The target is the methylated-DNA-[protein]-cysteine S-methyltransferase DNA binding domain-containing protein from Deinococcus.

Target sequence: MKYTGTSMDEAFKKAVVQVVLGIPYGQTMSYGGVALEAGYPGYARHVGNLLAGLSEDDAFEVPWHRVINRSRGISTYRRGIGDLQRKLLVAEGVTFKGEKIAKEHFLG

Starting binder: SLSPEEAARRMIILQFLPKSALERLIKSGDLALAEDLLSTFRRFLETASEEYRPAIRRSIGRLESVIEEIRRRRAAQ

This is the structural model for those sequences.
């Protein structure tokens, strides 16, 4: 059967959102890990762009704060914003060693 | 499509308080963190561009509701 009702962008979005929805509280995954688990290895940057472009309703439902960079770090463009994502993760029981999330809270 | 820098800012601002994070605040009962987050979002509102203000106001409302719920649970104990 030909693929006809869903574009590659729609298929990619559905797969990524399902992976992120499956990240348990207190655990994290890298953008690359999300891409791999979604069936799109090498698409880490596309995962980042997708999550940043979610509608407000999707962003409310999807636990995007559990997605971090491959070095187990949170990037921030302004002092204090990365601290807020960190605070949410800490509230979920995630521990940090310096700027890095501890390995026991990192699924890959 | 947004630039990577703009996309990252939107992700941080618009996606900062997903439902799962708010549910965790209620379950933990961490009022101090909820109030700290509320004050931070109120500061964001003061300097945010027009594009982001409605989402920030909605997050403020959600945090206010979370704080009320935490206080209600404490009063019932």
């Amino acid at each position: 059967m030909k693929y006809t009702g869903t574009s590659m962008d729609e298929a990619f979005k559905k797969a990524v959102v399902q992976v992120v929805l499956g990240i348990p509280y207190g655990q994290t995954m890298s953008y690359g890990g999300v891409a791999l688990e979604a069936g799109y290895p090498g698409y880490a940057r596309h995962v980042g762009n997708l999550l940043a472009g979610l509608s407000e309703d999707d962003a409310f439902e999807v636990p995007w704060h559990r997605v971090i960079n491959r070095s187990r770090g949170i990037s921030t463009y302004r002092r204090g914003i990365g601290d807020l994502q960190r605070k949410l993760l800490v509230a979920e029981g995630v521990t940090f060693k310096g700027e890095k999330i501890a390995k026991e809270h990192f699924l890959g | 499509s947004l630039s990577p820098e703009e996309a990252a800012r939107r992700m941080i601002i618009l996606q900062f308080l997903p439902k799962s994070a708010l549910e965790r605040l209620i379950k933990s009962g961490d009022l101090a963190l909820a109030e700290d987050l509320l004050s931070t979002f109120r500061r964001f509102l003061e300097t945010a561009s027009e594009e982001y203000r409605p989402a920030i106001r909605r997050s403020i409302g959600r945090l206010e509701s979370v704080i009320e719920e935490i206080r209600r649970r404490r009063a019932a104990q």

All structures and effects described here are computed, and none has been measured in an experiment.

## Variant 1: R58W

The binder's Arg58, in helix 4, forms a salt bridge with target Glu56. Replacing it with tryptophan is predicted to be damaging, so the starting design remains the baseline. The complex can no longer be modelled reliably, possibly because a bulky, neutral ring cannot supply the charge pairing.

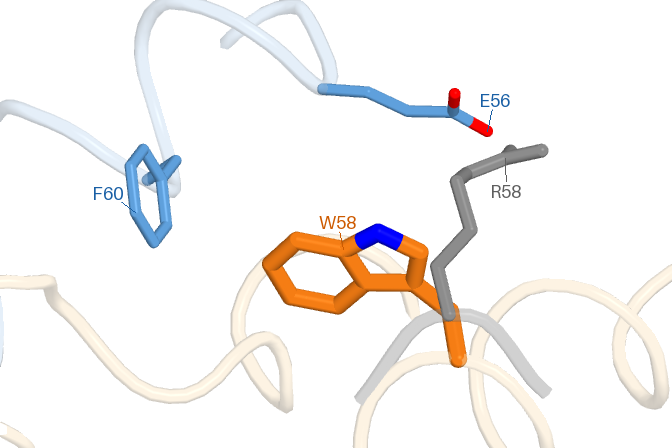
R58W near target Glu56 and Phe60, with the old side chain gray, the new one orange and target residues blue. The close-ups each come from a single predicted structure, whose polar contacts are dashed; the discussion ignores those that don't recur across predictions.

## Variant 2: F16Y and F41Y

Phe16, in the loop after helix 1, only grazes target Trp64 and Leu84, while Phe41 in helix 3 has no lasting contact. Changing both to tyrosine is predicted to stabilize the complex, and this becomes the baseline.

The binder shifts. Tyr16 lies against target Glu56 and Ala59 and hydrogen bonds to the Trp64 backbone, while Tyr41 reaches Leu84. The new hydrogen bond plausibly anchors the loop, though either edit could contribute.

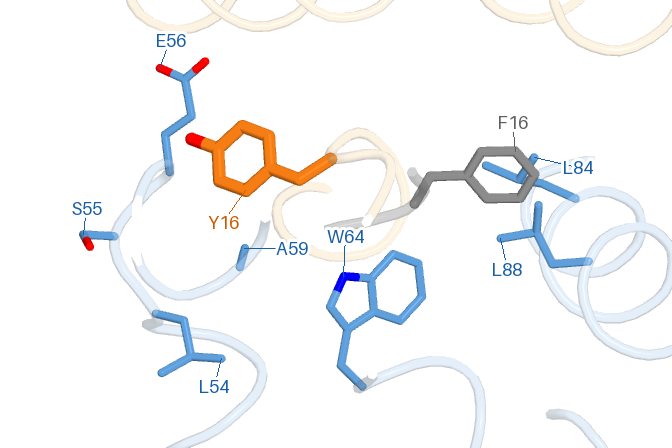
F16Y among target Glu56, Ala59, Trp64 and Leu84.

## Variant 3: Y16F and R24Y

Y16F removes the hydroxyl from the residue bonded to target Trp64, and R24Y replaces a helix 2 arginine resting on target Tyr25 and Glu92. The pair is expected to hurt.

In a shifted pose, Phe16 touches target Ser55, Glu56 and Ala59 without the hydrogen bond, Tyr24 meets Ala91 instead, and binder Leu17 leaves Leu88. This fits a useful hydroxyl at position 16 but does not isolate it.

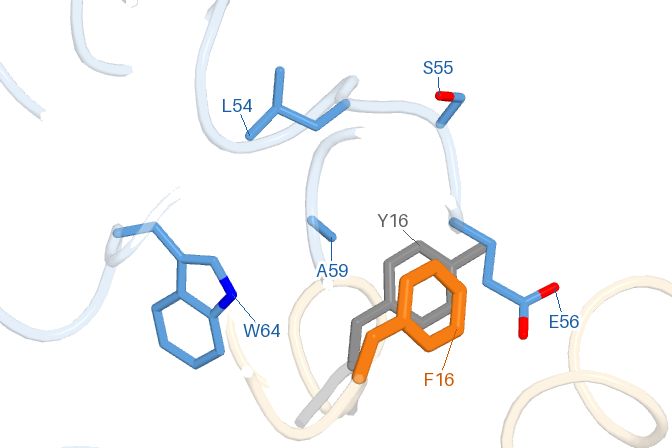
Y16F beside target Ser55, Glu56, Ala59 and Trp64.

## Variant 4: R9W and L14M

Both edits fall in helix 1, where Arg9 contacts target Ala52 and Leu14 contacts Tyr77 and Ile81. The variant is predicted to bind more weakly. The binder moves and neither new side chain holds a contact, a loss that added packing between binder Asp36 and target Lys87 apparently cannot offset.

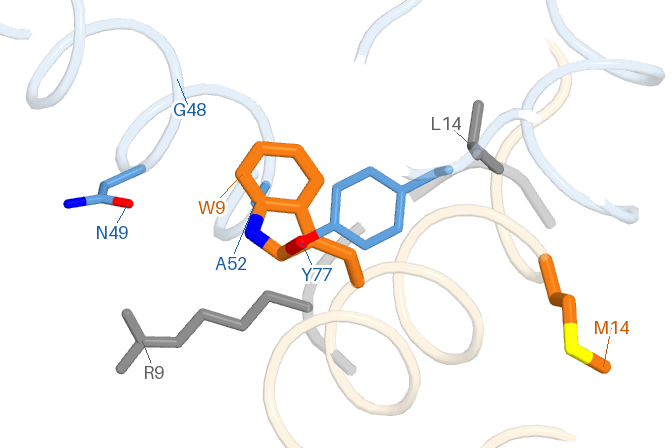
L14M and R9W near target Ala52 and Tyr77, with the old binder overlaid on the new pose.

## Variant 5: P18A

Pro18 sits in the loop before helix 2, against target Trp64 and His65. Alanine here is predicted to be highly damaging, and no dependable binding pose remains. Proline probably both stiffens the loop and offers a ring that stacks well against aromatic side chains.

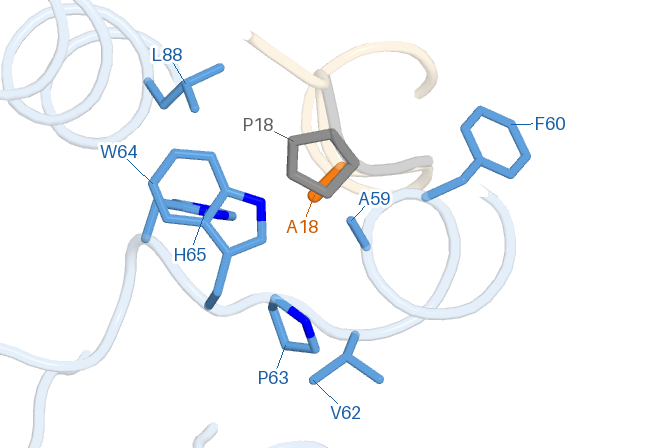
P18A next to target Pro63, Trp64 and His65.

## Variant 6: R10A, L17T and D36E

Arg10 in helix 1 leans on target Tyr77, Leu17 in the loop touches Leu88, and Asp36 in helix 3 forms a salt bridge with Lys87. Editing all three is expected to hurt badly, leaving the binder's placement uncertain. Glutamate keeps the charge, so lost packing at positions 10 and 17 is the more natural suspect, though the effects cannot be separated.

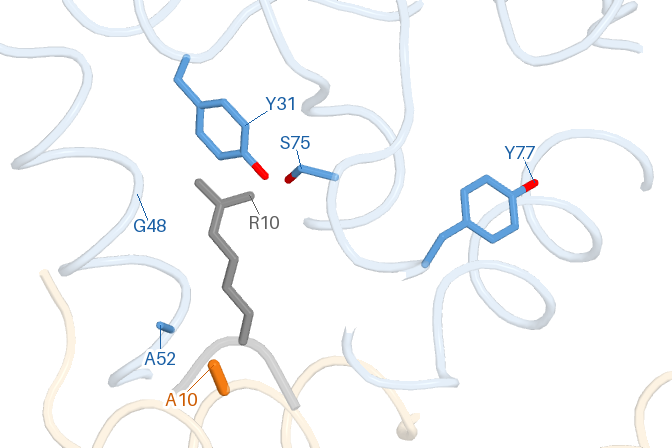
R10A near target Ala52, Ser75 and Tyr77.

## Variant 7: L14F and K19Y

Leu14 contacts target Tyr77 and Ile81. Lys19, early in helix 2, lies against target Phe60, shares a backbone hydrogen bond with it and forms a salt bridge with Glu61. Making both aromatic is predicted to destabilize the complex.

Phe14 reaches target Trp64, Ile81, Leu84 and Gln85. Tyr19 keeps the backbone bond and touches Phe60 and Glu61, but the salt bridge disappears, and binder Ala21 leaves Leu88. Broader packing may not repay those losses.

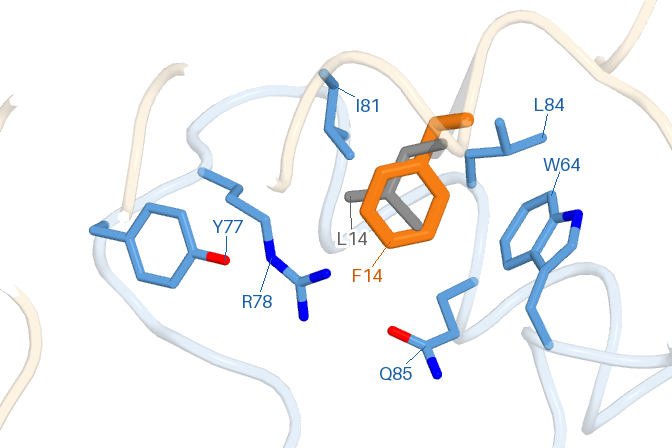
L14F among target Trp64, Ile81, Leu84 and Gln85.

## Variant 8: I12R and L37V

Ile12 in helix 1 has no persistent contact, and Leu37 in helix 3 rests on target Lys87 and Leu88. With arginine and valine in their places, the design is predicted to bind much more tightly and becomes the baseline.

Arg12 only brushes target residues Ala52 through Ser55, and Val37 keeps the same partners. Binder Leu25 gains Ala91 and Asp36 packs against Lys87, while Arg58 loses its packing on Glu56. A smaller residue might let helix 3 settle closer, but the contacts hardly explain so large a gain.

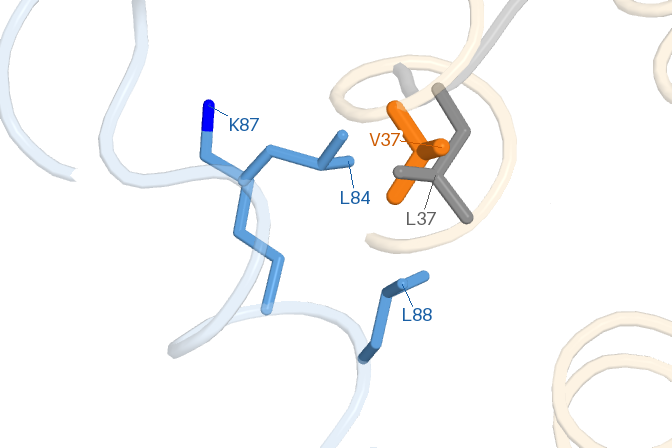
L37V facing target Leu84, Lys87 and Leu88.

## Variant 9: L14A, L17Y and F44M

In this baseline Leu14 touches target Trp64, Leu17 touches Leu88, and Phe44 in helix 3 touches Leu84. Replacing them together is predicted to destabilize the complex severely. No convincing pose emerges, and with several hydrophobic contacts altered at once, no single edit can be blamed.

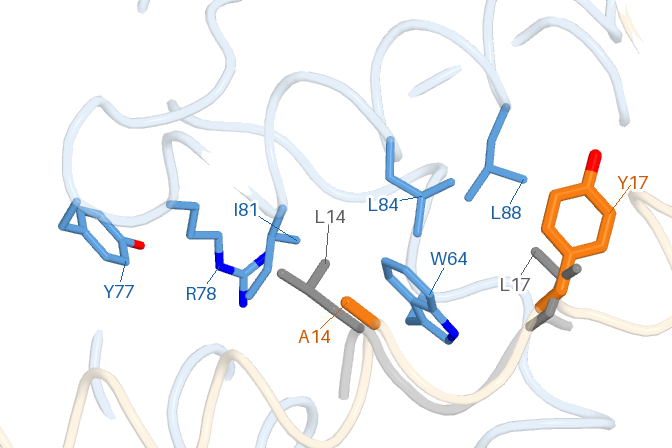
L14A and L17Y near target Trp64, Ile81, Leu84 and Leu88.

## Variant 10: L22P and R24Q

In helix 2, Leu22 skims target Phe60 and Arg24 lies on Tyr25 and Glu92. These edits are expected to hurt considerably.

Gln24 keeps both partners and adds a hydrogen bond to Tyr25, but Pro22 makes no stable contact. Binder Leu17, Ala21 and Val37 all lose target Leu88, although Pro18 gains it. Proline lacks the backbone NH that a helix uses for hydrogen bonding, so it may distort this region.

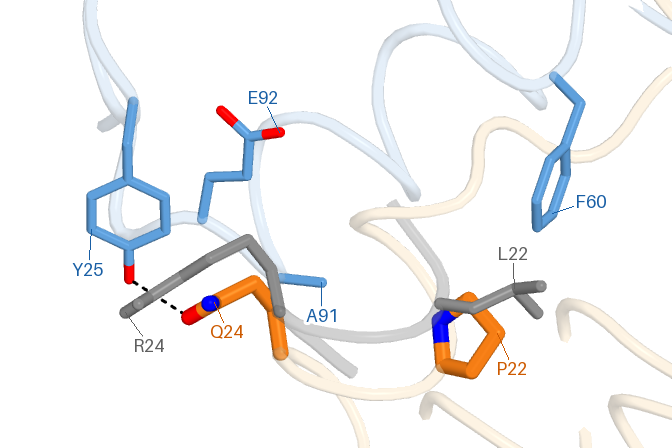
R24Q and L22P with target Tyr25, Phe60 and Glu92.

## Variant 11: L2V and L33E

Leu2, near the N-terminus, contacts target Tyr77, while Leu33 in helix 3 covers Lys87, Val90 and Ala91. The variant is predicted to bind far more weakly and cannot be docked with any certainty. Placing a carboxylate against nonpolar Val90 and Ala91 is a likely cost, even with Lys87 nearby, though L2V may contribute.

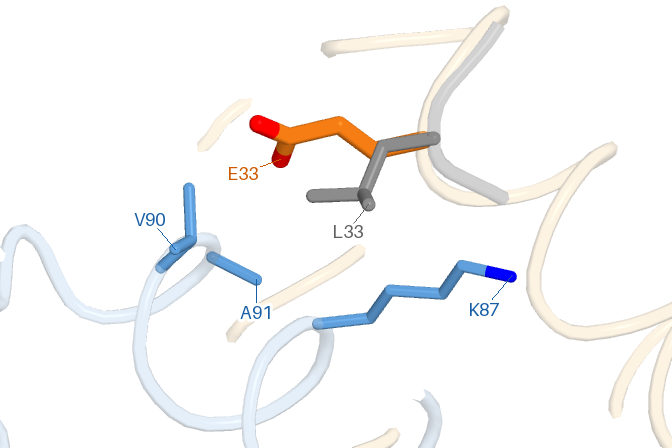
L33E beside target Lys87, Val90 and Ala91.

## Variant 12: L14A

Here Leu14, which touches target Trp64, is shortened to alanine on its own. The edit is predicted to be advantageous and is carried forward.

Ala14 contacts target Ile81, as does binder Arg10, and Arg9 reaches Ala52. Less bulk probably lets helix 1 sit more snugly, even though binder Arg43 now approaches the like-charged target Arg79. In hindsight, the result of variant 9 more likely reflects L17Y or F44M.

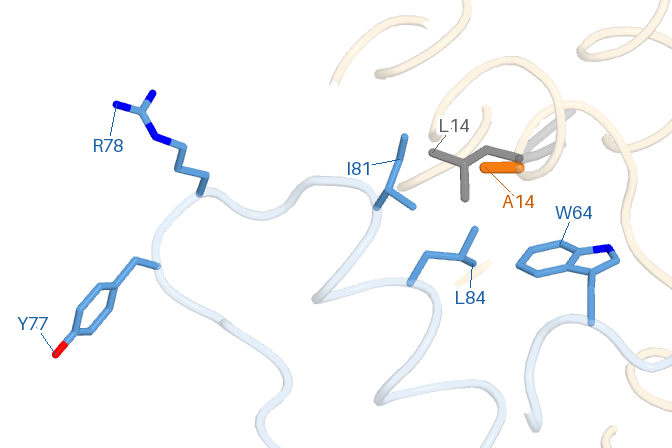
L14A near target Trp64, Tyr77 and Ile81.

## Variant 13: L17K

Lysine replaces the loop leucine that rests on target Leu88. This is predicted to be very damaging, with no trustworthy pose. The site presumably needs a hydrophobic side chain and has little to offer a buried positive charge.

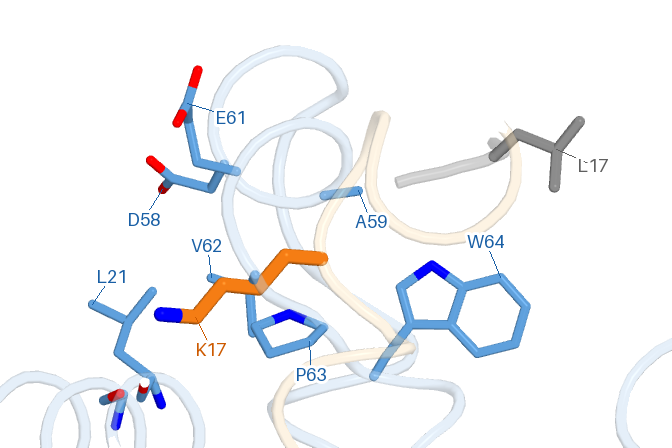
L17K near target Ala59, Val62, Pro63 and Trp64, with the variant overlaid on the earlier design's pose.

## Variant 14: A14V and L17M

Ala14 touches target Ile81 and Leu17 touches Leu88, and both edits keep the side chains nonpolar. The prediction is a large destabilization of the complex.

Both contacts survive, while binder Ala21 loses target His65 and Ala55 gains Glu56. These changes do not account for the size of the effect. Valine's branched bulk or methionine's different shape may fit poorly.

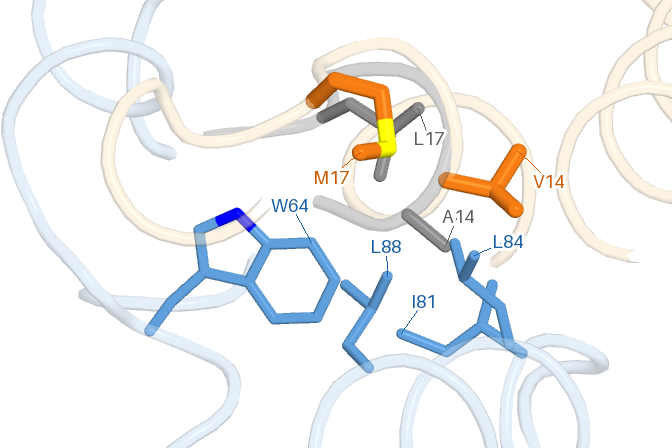
A14V and L17M with target Trp64, Ile81 and Leu88.

## Variant 15: L22I, R24G and K27R

Along helix 2, Leu22 grazes target Phe60, Arg24 lies on Tyr25 and Glu92, and Lys27 has no consistent partner. The three edits together are expected to help, and they join the baseline.

Ile22 now packs against Phe60. Gly24 has only slight contact with the target, and Arg27 takes over Tyr25. Removing one long side chain may make room for another a helical turn away, but the credit belongs to the set.

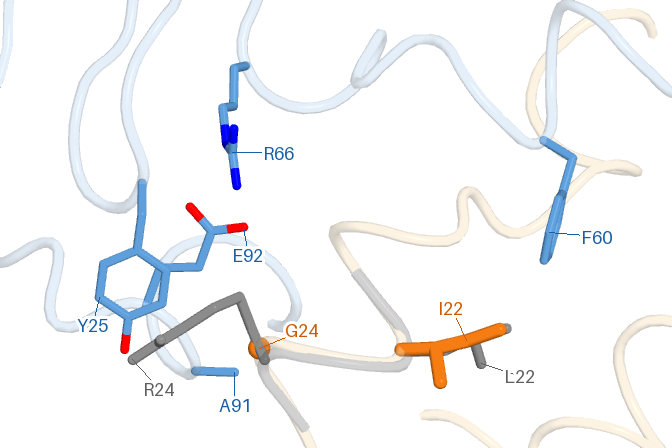
R24G and L22I near target Tyr25, Phe60 and Glu92.

## Variant 16: R9H and P18L

Arg9 contacts target Ala52, and Pro18 sits against Trp64 and His65. Histidine and leucine at these positions are predicted to make binding much weaker.

His9 keeps Ala52, and Leu18 adds target Pro63 to proline's partners. However, binder Tyr16 loses its hydrogen bond, Leu17 loses Leu88 and Ile22 loses Phe60. Together with P18A, this suggests that proline holds its neighbors in position.

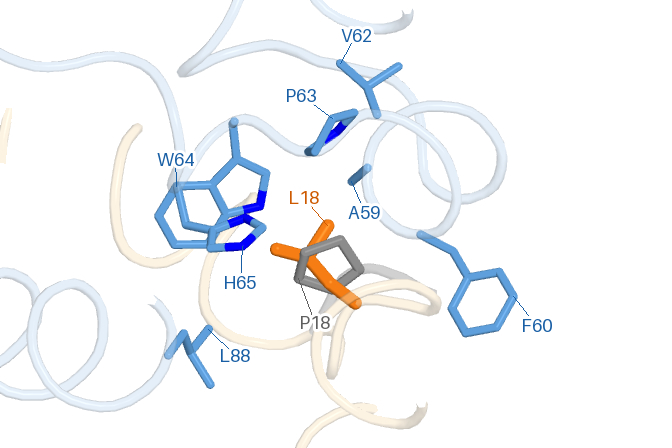
P18L against target Pro63, Trp64 and His65.

## Variant 17: G24M and L33D

Gly24 lightly touches target Tyr25, Ala91 and Glu92, while Leu33 covers Lys87, Val90 and Ala91. Editing both is expected to hurt a great deal.

Met24 packs against Tyr25 and Glu92, but binder Arg27 loses Tyr25. Asp33 scarcely reaches Ala91, and binder Leu25 and Ser28 lose it too. As in variant 11, an acid at position 33 probably suits this patch poorly, although methionine may also displace Arg27.

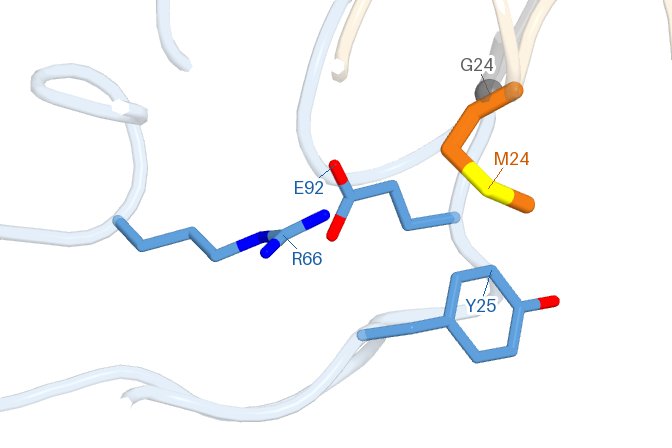
G24M near target Tyr25, Arg66 and Glu92.

## Variant 18: L25F

The binder's Leu25, in helix 2, rests on target Ala91. Phenylalanine here is predicted to be damaging. The ring reaches target Leu88 as well as Ala91, but binder Leu17 loses Leu88 and Ser28 loses Ala91, so it seems to crowd out existing contacts.

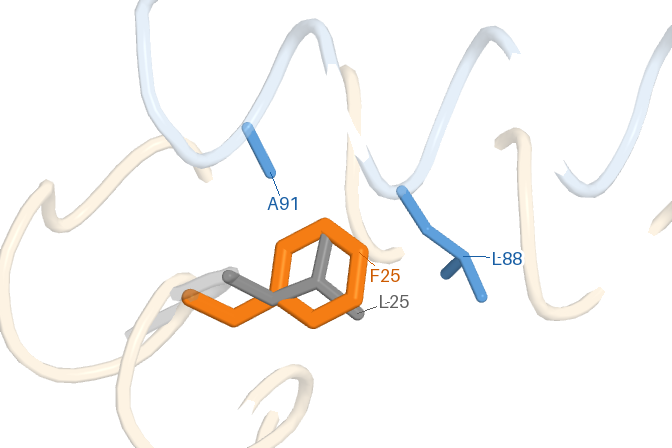
L25F beside target Leu88 and Ala91.

## What this target wants

The best design is variant 15, which carries I12R, L14A, F16Y, L22I, R24G, K27R, L37V and F41Y. It is predicted to bind much more tightly than the starting design, with a confidently modelled interface.

Final binder: SLSPEEAARRMRIAQYLPKSAIEGLIRSGDLALAEDVLSTYRRFLETASEEYRPAIRRSIGRLESVIEEIRRRRAAQ

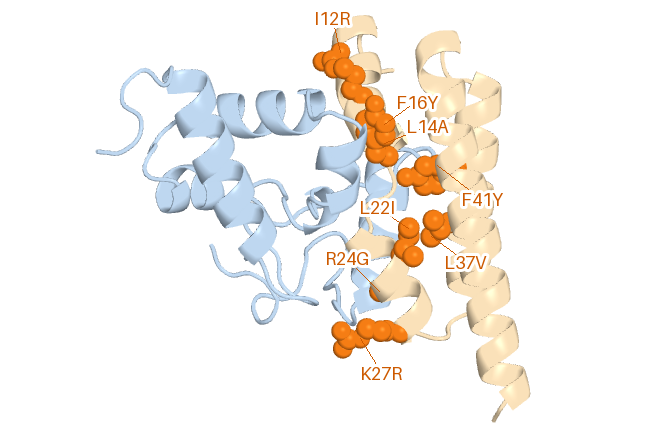
The final complex, with the target pale blue, the binder pale orange and side chains that differ from the start as orange spheres.

The predictions favor a precisely shaped loop, with binder Tyr16 hydrogen bonded to the target's Trp64 backbone, Leu17 on Leu88, and Pro18 against Trp64 and His65. Next to it, binder Lys19 pairs with the backbone of target Phe60 and the charge of Glu61, while Ile22 covers the Phe60 ring.

The target helix running from Ile81 to Glu92 appears to prefer closely fitted, mostly nonpolar partners: binder Ala14 at Ile81, Tyr41 and Phe44 at Leu84, Val37 at Leu88, and Leu25 and Leu33 around Ala91. At the edges, the favored design pairs binder Asp36 with target Lys87 and Arg58 with Glu56, and lays Arg27 on Tyr25.

The predictions argue against replacing binder Leu17, Pro18 or Arg58, and against extra bulk at positions 14 and 25. Acids at position 33 and proline within helix 2 also look unfavorable, though they were tested only alongside other edits. A side chain that touches more of the target is not expected to help when it displaces its neighbors.